# Design review: a nanobody against a plasmid stabilization system protein

The target is a plasmid stabilization system protein from *Calycomorphotria hydatis*, possibly one domain of it: MSMYRIRVMPKARRQIEQITQWYHEQASSDVAETWYSGLVDSLDALTERPDRFDLAREDDAVPFELRAMLYGSGKKRNYRVLYTIQDTEVVVLAVRHVARRDLTIDDLQDA

The starting binder is a nanobody (VHH) of 113 residues: QVQLQESGGGLVQAGGSLRLSCAASGNLSDLLLMGWYRQAPGKEREFVAAISTDGGTAYADSVKGRFTISRDNAKNTVYLQMNSLKPEDTAVYYCASILDGYWGQGTQVTVSS

Modelled complex:
Amino acid sequence: MSMYRIRVMPKARRQIEQITQWYHEQASSDVAETWYSGLVDSLDALTERPDRFDLAREDDAVPFELRAMLYGSGKKRNYRVLYTIQDTEVVVLAVRHVARRDLTIDDLQDA
Amino acid sequence: QVQLQESGGGLVQAGGSLRLSCAASGNLSDLLLMGWYRQAPGKEREFVAAISTDGGTAYADSVKGRFTISRDNAKNTVYLQMNSLKPEDTAVYYCASILDGYWGQGTQVTVSS
């Protein structure tokens, strides 16, 4: 049985926190909690067969395989979870709204 | 915490070559994405090259074919081989662990015509 560990890189963690806070401020604590809890569940699902999602359109801009999983807590899947698979880990690099421009290496840069 | 130290900068004539080194204090194989950035006077810092732990590389268009990034895990060092240097390559070059946000202090490269 192939089980992967999930590693959320610092920039992705901050993006998750920023989006969660945005929902808290613009909607409610309940909406924010639902969004966050659903995201955590979606990330946990990547512990099995993380290669089932396609390469991201930005795959050629980075020096490793970049994959995207679509996520949303409601009817629309309006976020992209960008990750790479390294050995026995799924490394989550970014969580971004689907409307944002293509990711570059500079967007992966932490602080 | 990982500390990064660049070396190998200097003054070189156009068309010449330099090799920059970046020594890491921690285990380089734990740093998924290492890279080089540069900053010329009056300009924003810009991406130059990156290398993953698996040896995959990416380059800025302005340096493709002239610069080569490599890594030596046994020496805990990342290199930037710079060939066919041009005056516009003049900058302070920084080594970075891109995903972790560790930066070196920088090394000056000056290319004279």
């Amino acid at each position: 049985m192939s089980m992967y560990r999930i590693r959320v890189m610092p920039k992705a963690r901050r993006q998750i926190e920023q989006i969660t806070q945005w929902y808290h401020e613009q909607a409610s604590s309940d909406v924010a909690e639902t969004w966050y809890s659903g995201l955590v569940d979606s990330l946990d699902a990547l512990t099995e067969r993380p290669d089932r999602f396609d390469l991201a359109r930005e795959d050629d801009a980075v020096p490793f395989e970049l994959r995207a999983m679509l996520y949303g807590s409601g009817k629309k899947r309006n976020y992209r979870v960008l990750y790479t698979i390294q050995d026995t880990e799924v490394v989550v690099l970014a969580v971004r709204h689907v409307a944002r421009r293509d990711l570059t290496i500079d967007d992966l840069q932490d602080a | 915490q990982v500390q990064l130290q660049e070396s190998g900068g200097g003054l070189v004539q156009a068309g010449g070559s330099l090799r920059l080194s970046c020594a890491a204090s921690g285990n380089l194989s734990d740093l998924l994405l290492m890279g080089w950035y540069r900053q010329a006077p009056g300009k924003e810092r810009e991406f130059v090259a990156a290398i993953s732990t698996d040896g995959g590389t990416a380059y800025a268009d302005s340096v493709k074919g002239r610069f080569t990034i490599s890594r030596d895990n046994a020496k805990n060092t990342v290199y930037l081989q710079m060939n066919s240097l041009k005056p516009e390559d003049t900058a302070v070059y920084y080594c970075a662990s891109i995903l972790d946000g560790y930066w070196g202090q920088g090394t000056q490269v000056t290319v004279s015509s």

Numbering is sequential along each chain, so binder numbers do not follow an antibody scheme. Structures and binding effects alike were computed from models, not measured, and whether any of these designs binds is unknown.

The site on the target was a largely greasy patch with polar edges. Strand residues V91 and L93 lay beside M9, P63 and F64 from loops and I105 and L108 from a helix. Around them sat R7, Q86, D106, Q109 and D110.

In the starting model, the binder covered this patch with all three CDRs and some framework. From CDR1, L32 sat against V91 and L33 against P63 and F64. From CDR2, S52 hydrogen-bonded to the backbone of P63, and A58 touched the same proline. From CDR3, L99 filled a pocket formed by L93 and L108, while I98 lay on Q109 and paired backbone to backbone with D110. Framework residues Y37, F47 and W103 reached Q109 and I105. This starting design was the first baseline.

## 1. L99I

The first variant reshaped the CDR3 side chain in the L93/L108 pocket. The swap is predicted to be neutral, and the baseline stayed as it was. L99 had rested on target residues L93 and L108; I99 rested on M9 and L93 instead, and Y37 picked up a hydrogen bond to D106. Both side chains are aliphatic and the same size, which probably explains why the exchange cost so little.

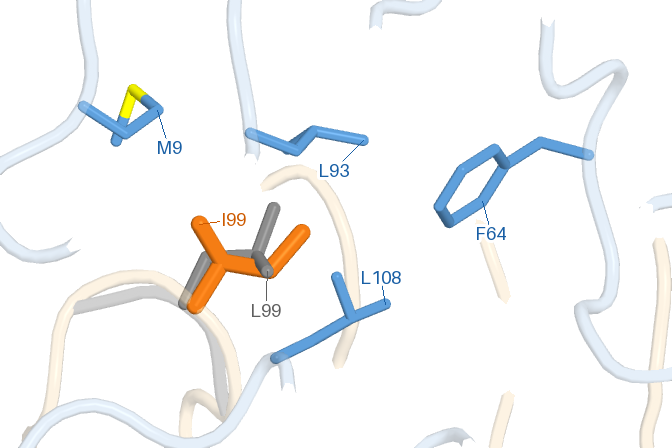
L99I in close-up, with the old side chain in gray, the new one in orange and target residues M9, F64, L93 and L108 in blue. These views use one predicted model apiece and draw its polar contacts as dashes; a bond that most other predictions lack is treated as absent in the text.

## 2. D30E and A58L

This variant paired a CDR1 swap, D30E, with a CDR2 swap, A58L. Together they are predicted to be beneficial, and the pair became the new baseline. D30 had no lasting contact with the target, and E30 came only marginally near R7. The larger change was at 58: alanine had touched P63 alone, whereas leucine covered A61, P63 and I105. The likely reason is the added hydrophobic surface, although the two swaps were not tested apart.

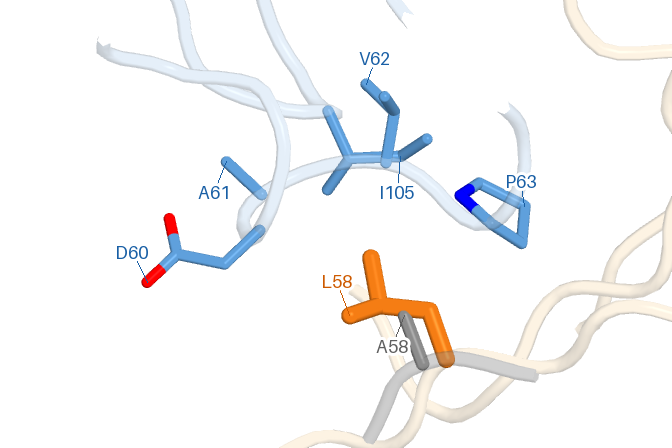
A58L in close-up, with target residues D60, A61, V62, P63 and I105.

## 3. L99H

Here histidine replaced the leucine at 99. Predicted binding is much reduced, so the baseline was kept. The contacts alone do not show why: L99 had touched L93 and L108, and H99 touched both and M9 as well. A plausible inference is that a polar ring is a poor substitute for an aliphatic side chain among such greasy neighbors.

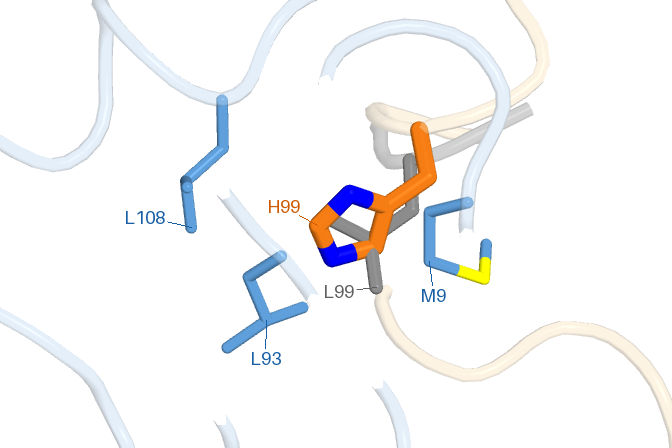
L99H in close-up, with target residues M9, L93 and L108.

## 4. S52T and I98V

Two conservative swaps were made together, S52T in CDR2 and I98V in CDR3. The variant is predicted to bind far more weakly, and the baseline did not change. The model placed the binder differently on the target. S52 had hydrogen-bonded to the backbone of P63, but T52 now met E17 and Q21. I98 had lain on L108 and Q109, and V98 was left with slight contact near Y36 and V40. The contacts record the move without explaining it, and neither swap can be singled out.

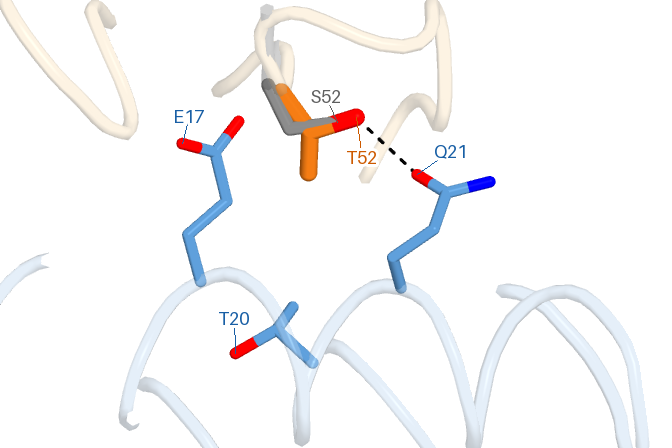
S52T in close-up, with the earlier binder laid onto the new pose and target residues E17, T20 and Q21.

## 5. L32Q and T57F

This variant put a polar side chain in CDR1, L32Q, and an aromatic one in CDR2, T57F. The modelled interaction gets much weaker, and the baseline stood. In the baseline, L32 covered Q86 and V91, while T57 only grazed P63. The variant's placement was too uncertain for its new contacts to be read. Losing a hydrophobic side chain beside V91 may have contributed, but this pair could not separate that from the effect of the phenylalanine.

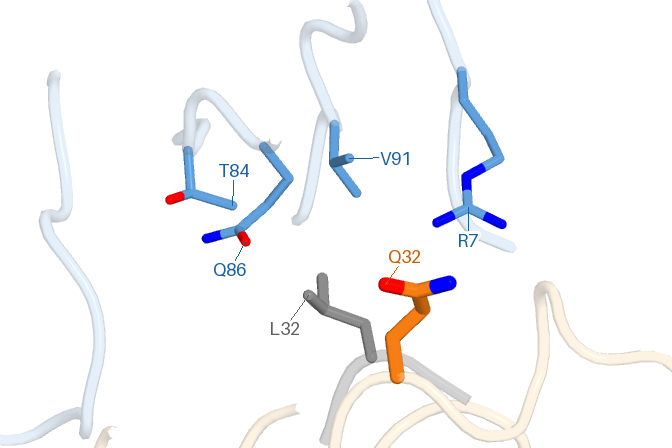
L32Q in close-up, with the variant laid onto the earlier design's pose and target residues R7, T84, Q86 and V91.

## 6. L99Y

Position 99 now received tyrosine. The swap is predicted to be strongly deleterious, and the baseline was retained. Y99 touched more of the target than leucine had, adding M9 and F64 to L93 and L108. Elsewhere, L58 gained V62 while L32 lost its packing on Q86. More contact did not mean better predicted binding; the bulk and polar hydroxyl of tyrosine may suit this pocket poorly.

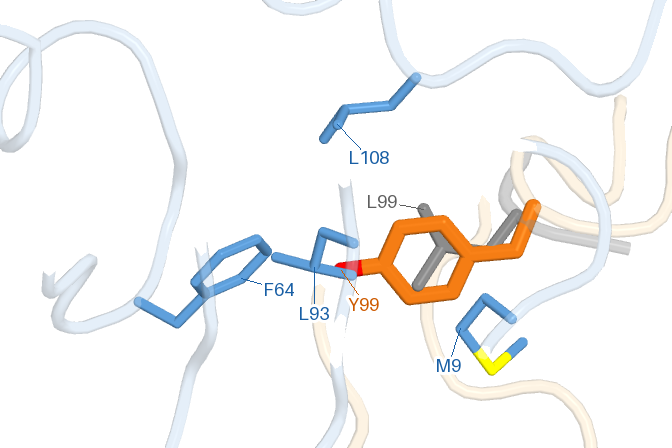
L99Y in close-up, with target residues M9, F64, L93 and L108.

## 7. L33V and T53H

This variant trimmed a CDR1 side chain, L33V, and enlarged a CDR2 one, T53H. Predicted binding is essentially unchanged, so the baseline remained. L33 had covered P63 and F64, and the shorter V33 kept only F64. H53 stayed at the margin, near Q86 and D87. Several neighbors gained contacts: Y37 with D106, S52 with F64 and L58 with V62. These may have offset the smaller valine, though the pair leaves the individual effects open.

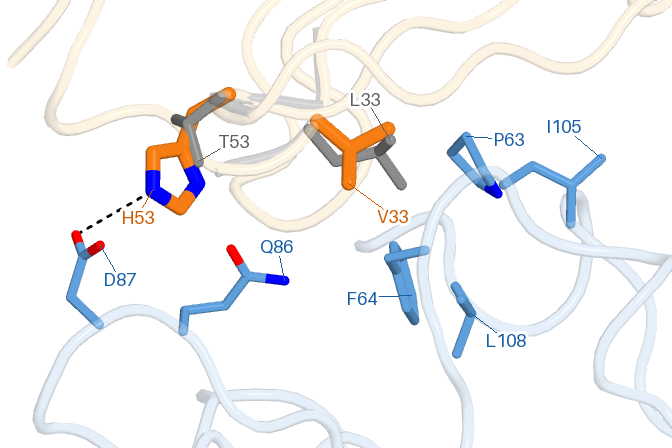
L33V and T53H in close-up, with target residues P63, F64, Q86, D87, I105 and L108.

## 8. L99S

Serine, small and polar, was tried at 99. The variant is predicted to bind more weakly, a plain loss but not among the largest, and the baseline held. Where leucine had packed on L93 and L108, S99 made only faint contact with M9, P10, L108 and D110. L32 also lost V91, although L33 gained I105, S52 gained F64 and Y37 gained a hydrogen bond to D106. The loss of hydrophobic surface in the pocket is the likeliest reason.

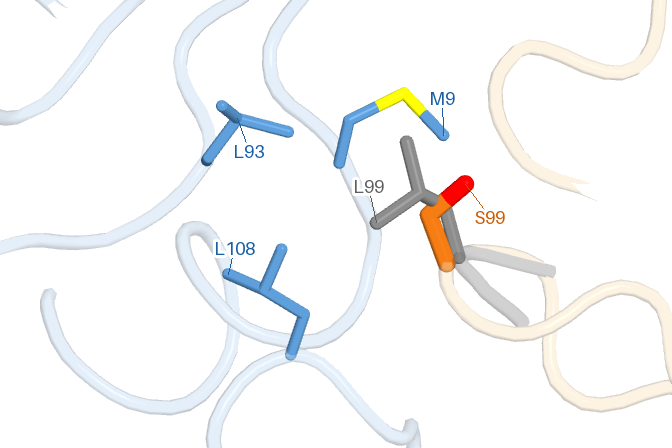
L99S in close-up, with target residues M9, L93 and L108.

## 9. S52V and D54N

Two CDR2 swaps came together: S52V, which removed a hydroxyl, and D54N, which removed a negative charge. The pair is predicted to be neutral, and the baseline carried on. The hydrogen bond from S52 to the backbone of P63 disappeared, but V52 packed on P63 and F64. D54 had brushed P63 and Q86, and N54 kept only a light touch on Q86. Hydrophobic contact may have made up for the lost hydrogen bond.

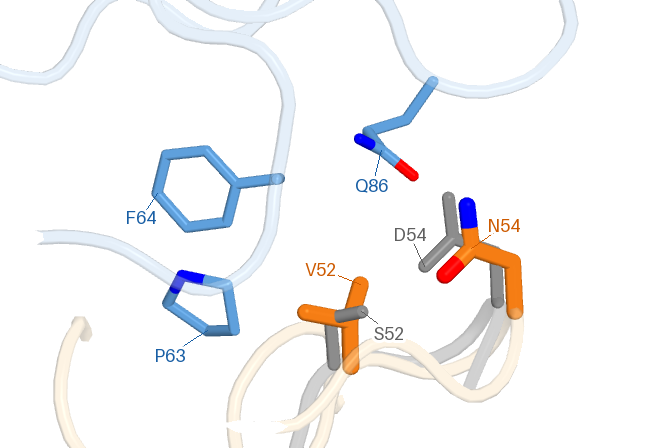
S52V and D54N in close-up, with target residues P63, F64 and Q86.

## 10. D54G and G101S

This variant removed a side chain in CDR2, D54G, and added one in CDR3, G101S. Predicted binding is improved, and both swaps were carried into the new baseline. D54 had made only light contact with P63 and Q86, and G54 made none that lasted. G101 had just reached D110, whereas the side chain of S101 hydrogen-bonded to that residue's backbone. The new hydrogen bond is a reasonable explanation, but the contribution of D54G was not isolated.

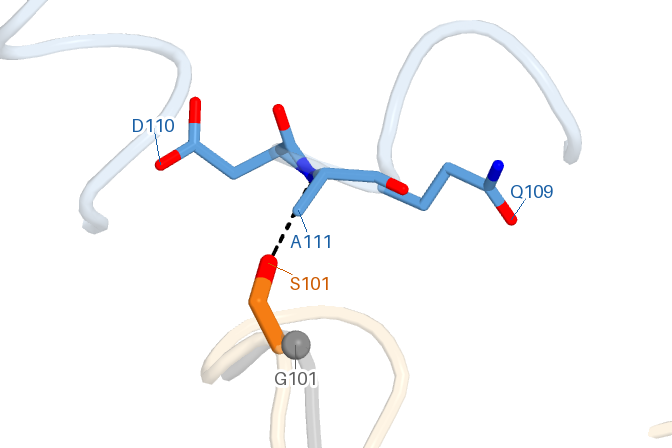
G101S in close-up, with target residues Q109, D110 and A111.

## 11. L32Y and L99E

Both swaps replaced buried leucines, with tyrosine in CDR1 (L32Y) and glutamate in CDR3 (L99E). The modelled interaction becomes far weaker, and the baseline was unchanged. L32 had covered Q86 and V91, and L99 had covered M9, L93 and L108. The new placement was not dependable enough to assign contacts. A negative charge in the greasy pocket is a likely problem, but the share due to L32Y is unknown.

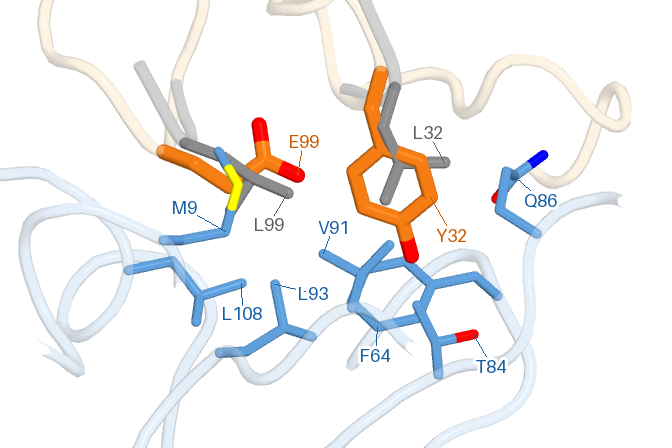
L99E and L32Y in close-up, with target residues M9, F64, T84, Q86, V91, L93 and L108.

## 12. L31F

A single CDR1 swap put phenylalanine at 31. It is predicted to be neutral, and the baseline stayed in place. Neither L31 nor F31 held a lasting contact with the target. That fits the result: a change of side chain that does not meet the target has little direct means of altering the interface.

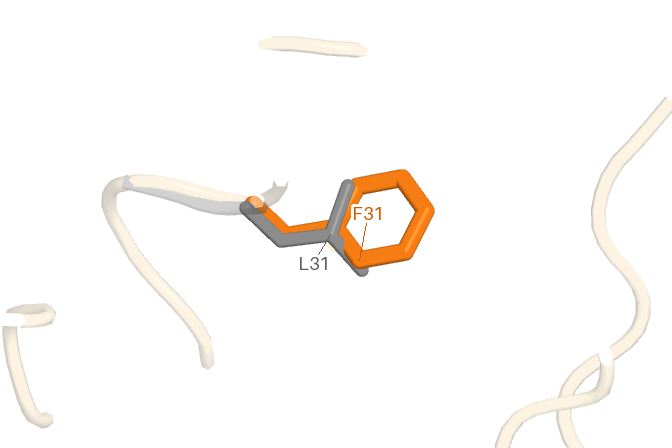
L31F in close-up; no target residue lies close enough to be drawn.

## 13. G56D and L58F

Two CDR2 positions changed, G56D adding a charge and L58F an aromatic ring. The variant is predicted to be strongly deleterious, and the baseline was kept. G56 had skimmed P63, and D56 packed against it. F58 touched the same three residues as L58: A61, P63 and I105. S101 even gained packing on D110. Nothing in these contacts accounts for the size of the loss, nor does the pair show which swap caused it.

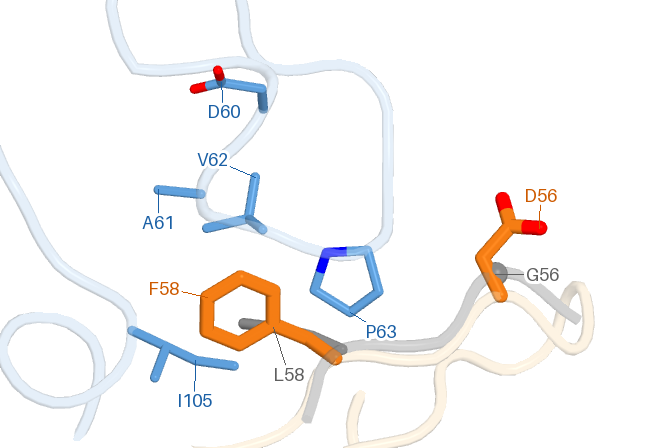
L58F and G56D in close-up, with target residues D60, A61, V62, P63 and I105.

## 14. G56Y and L99G

This variant added a large side chain in CDR2, G56Y, and removed one in CDR3, L99G. Predicted binding is reduced, plainly though not drastically, and the baseline did not move. Y56 packed on P63, T53 gained a hydrogen bond to Q86, and W103 gained one to the backbone of D110. Against that, leucine's contacts with M9, L93 and L108 were gone, leaving G99 with a hydrogen bond from its own backbone to Q109. L32 also lost V91, and Y37 lost Q109. The emptied pocket is a likely reason, with the caveat that two swaps were made.

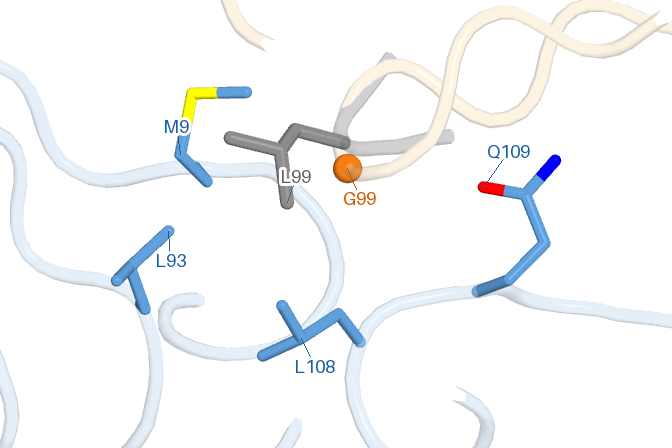
L99G in close-up, with target residues M9, L93, L108 and Q109.

## 15. L58T and L99E

Two hydrophobic contacts were replaced at once, L58T in CDR2 and L99E in CDR3. The variant is predicted to bind far more weakly, leaving the baseline as before. L58 had covered A61, P63 and I105, and L99 had filled the pocket of M9, L93 and L108. No reliable new contacts could be read from the model. Both swaps put polarity where the target is greasy, which probably hurt, but their separate costs remain unknown.

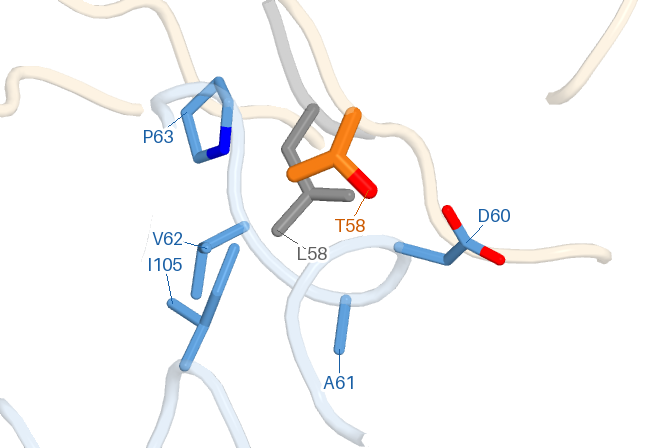
L58T in close-up, with target residues D60, A61, V62, P63 and I105.

## 16. L32F and L58F

Phenylalanine replaced leucine in both CDR1 (L32F) and CDR2 (L58F). Predicted binding is greatly reduced, and the baseline survived intact. F32 still covered Q86 and V91, F58 still covered A61, P63 and I105, and S101 added packing on D110. The contact pattern therefore gives no explanation. The larger, flatter rings may fit less well than leucine, but that is only a tentative inference about the pair.

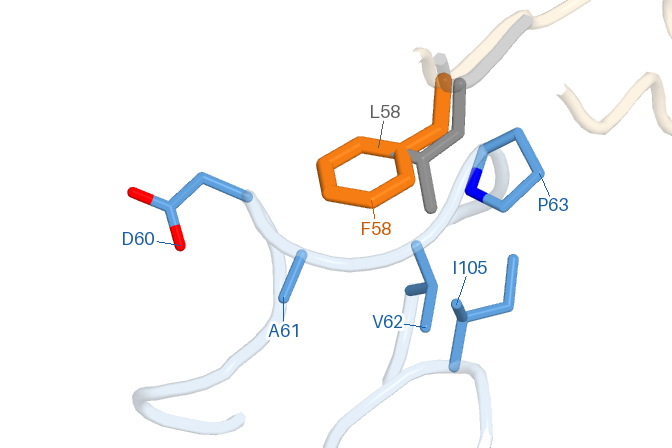
L58F in close-up, with target residues D60, A61, V62, P63 and I105.

## 17. D100E

A single CDR3 swap lengthened the acidic side chain at 100. It is predicted to be beneficial, and D100E joined the baseline. D100 had come only marginally near M9, while E100 packed on it. The charge was the same in both, so the extra length, and the contact it allowed, is the likely source of the gain.

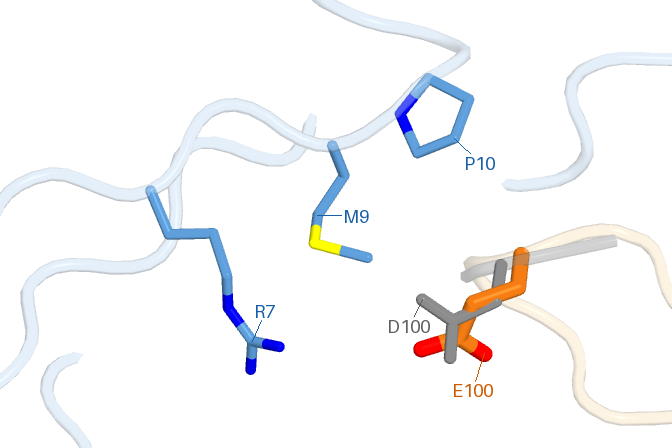
D100E in close-up, with target residues R7, M9 and P10.

## 18. L32Q

The CDR1 swap L32Q was made on its own. The modelled interaction gets far weaker, so the baseline from D100E was kept. L32 had packed on F64, Q86 and V91, whereas Q32 made only slight contact with Q86 and E89. The binder shifted on the target, and L33 lost I105. A polar side chain is probably a poor match for F64 and V91. This result also shows that L32Q alone was enough for a large predicted loss, although the effect of T57F in the earlier pair is still unknown.

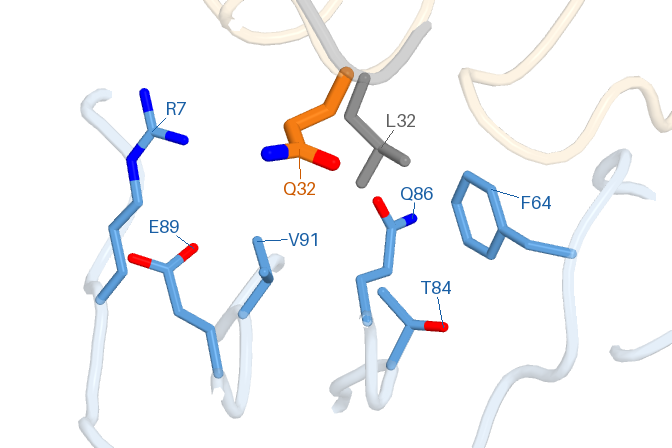
L32Q in close-up, with target residues R7, F64, T84, Q86, E89 and V91.

## The final design

The best design overall was the baseline left by D100E. It carried five swaps from the start, D30E, D54G, A58L, D100E and G101S, and is predicted to bind far more tightly than the starting design: QVQLQESGGGLVQAGGSLRLSCAASGNLSELLLMGWYRQAPGKEREFVAAISTGGGTLYADSVKGRFTISRDNAKNTVYLQMNSLKPEDTAVYYCASILESYWGQGTQVTVSS

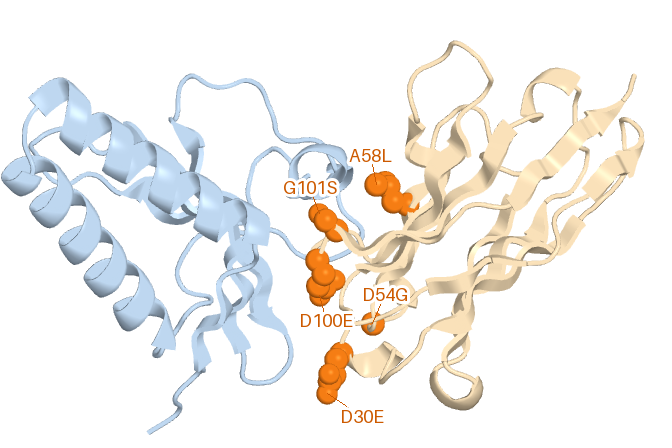
The whole final complex, with the target in pale blue, the binder in pale orange and the side chains that differ from the start as orange spheres.

## What this target wants from a binder

The predictions favor a binder that meets the greasy patch with well-fitted aliphatic side chains and uses polar groups at its rim.

Position 99 faced M9, L93 and L108 and was the most thoroughly tested. Leucine and isoleucine were predicted to be equivalent. Histidine and tyrosine alone brought large predicted losses, and serine a plain one. Glycine and glutamate also did poorly, but only in pairs. Extra contacts did not rescue tyrosine or histidine, so contact alone is a weak guide here.

Position 32, against F64, Q86 and V91, favored leucine. Glutamine was strongly unfavorable by itself; phenylalanine and tyrosine failed only alongside other swaps, so the case against them is less certain. At 58, leucine reached A61, P63 and I105 and arrived with a predicted gain. Phenylalanine and threonine there accompanied large losses, again never alone. At 33, a hydrophobic side chain met P63 and F64, and valine appeared tolerable when paired with T53H.

At the rim, glutamate at 100 was favored over aspartate for its reach to M9. Serine at 101 offered a hydrogen bond to the backbone of D110, though its gain came with D54G. Serine at 52 bonded to the backbone of P63, yet valine was tolerated there alongside D54N, so that bond may not be essential. Position 31 made no lasting contact and looked like a poor place to seek gains.

What to avoid, on these predictions, is polarity or charge in the pocket around 99, glutamine at 32, and the assumption that a bigger side chain is a better one. Y37, F47 and W103 also contributed contacts, but they were never varied, so their importance remains untested.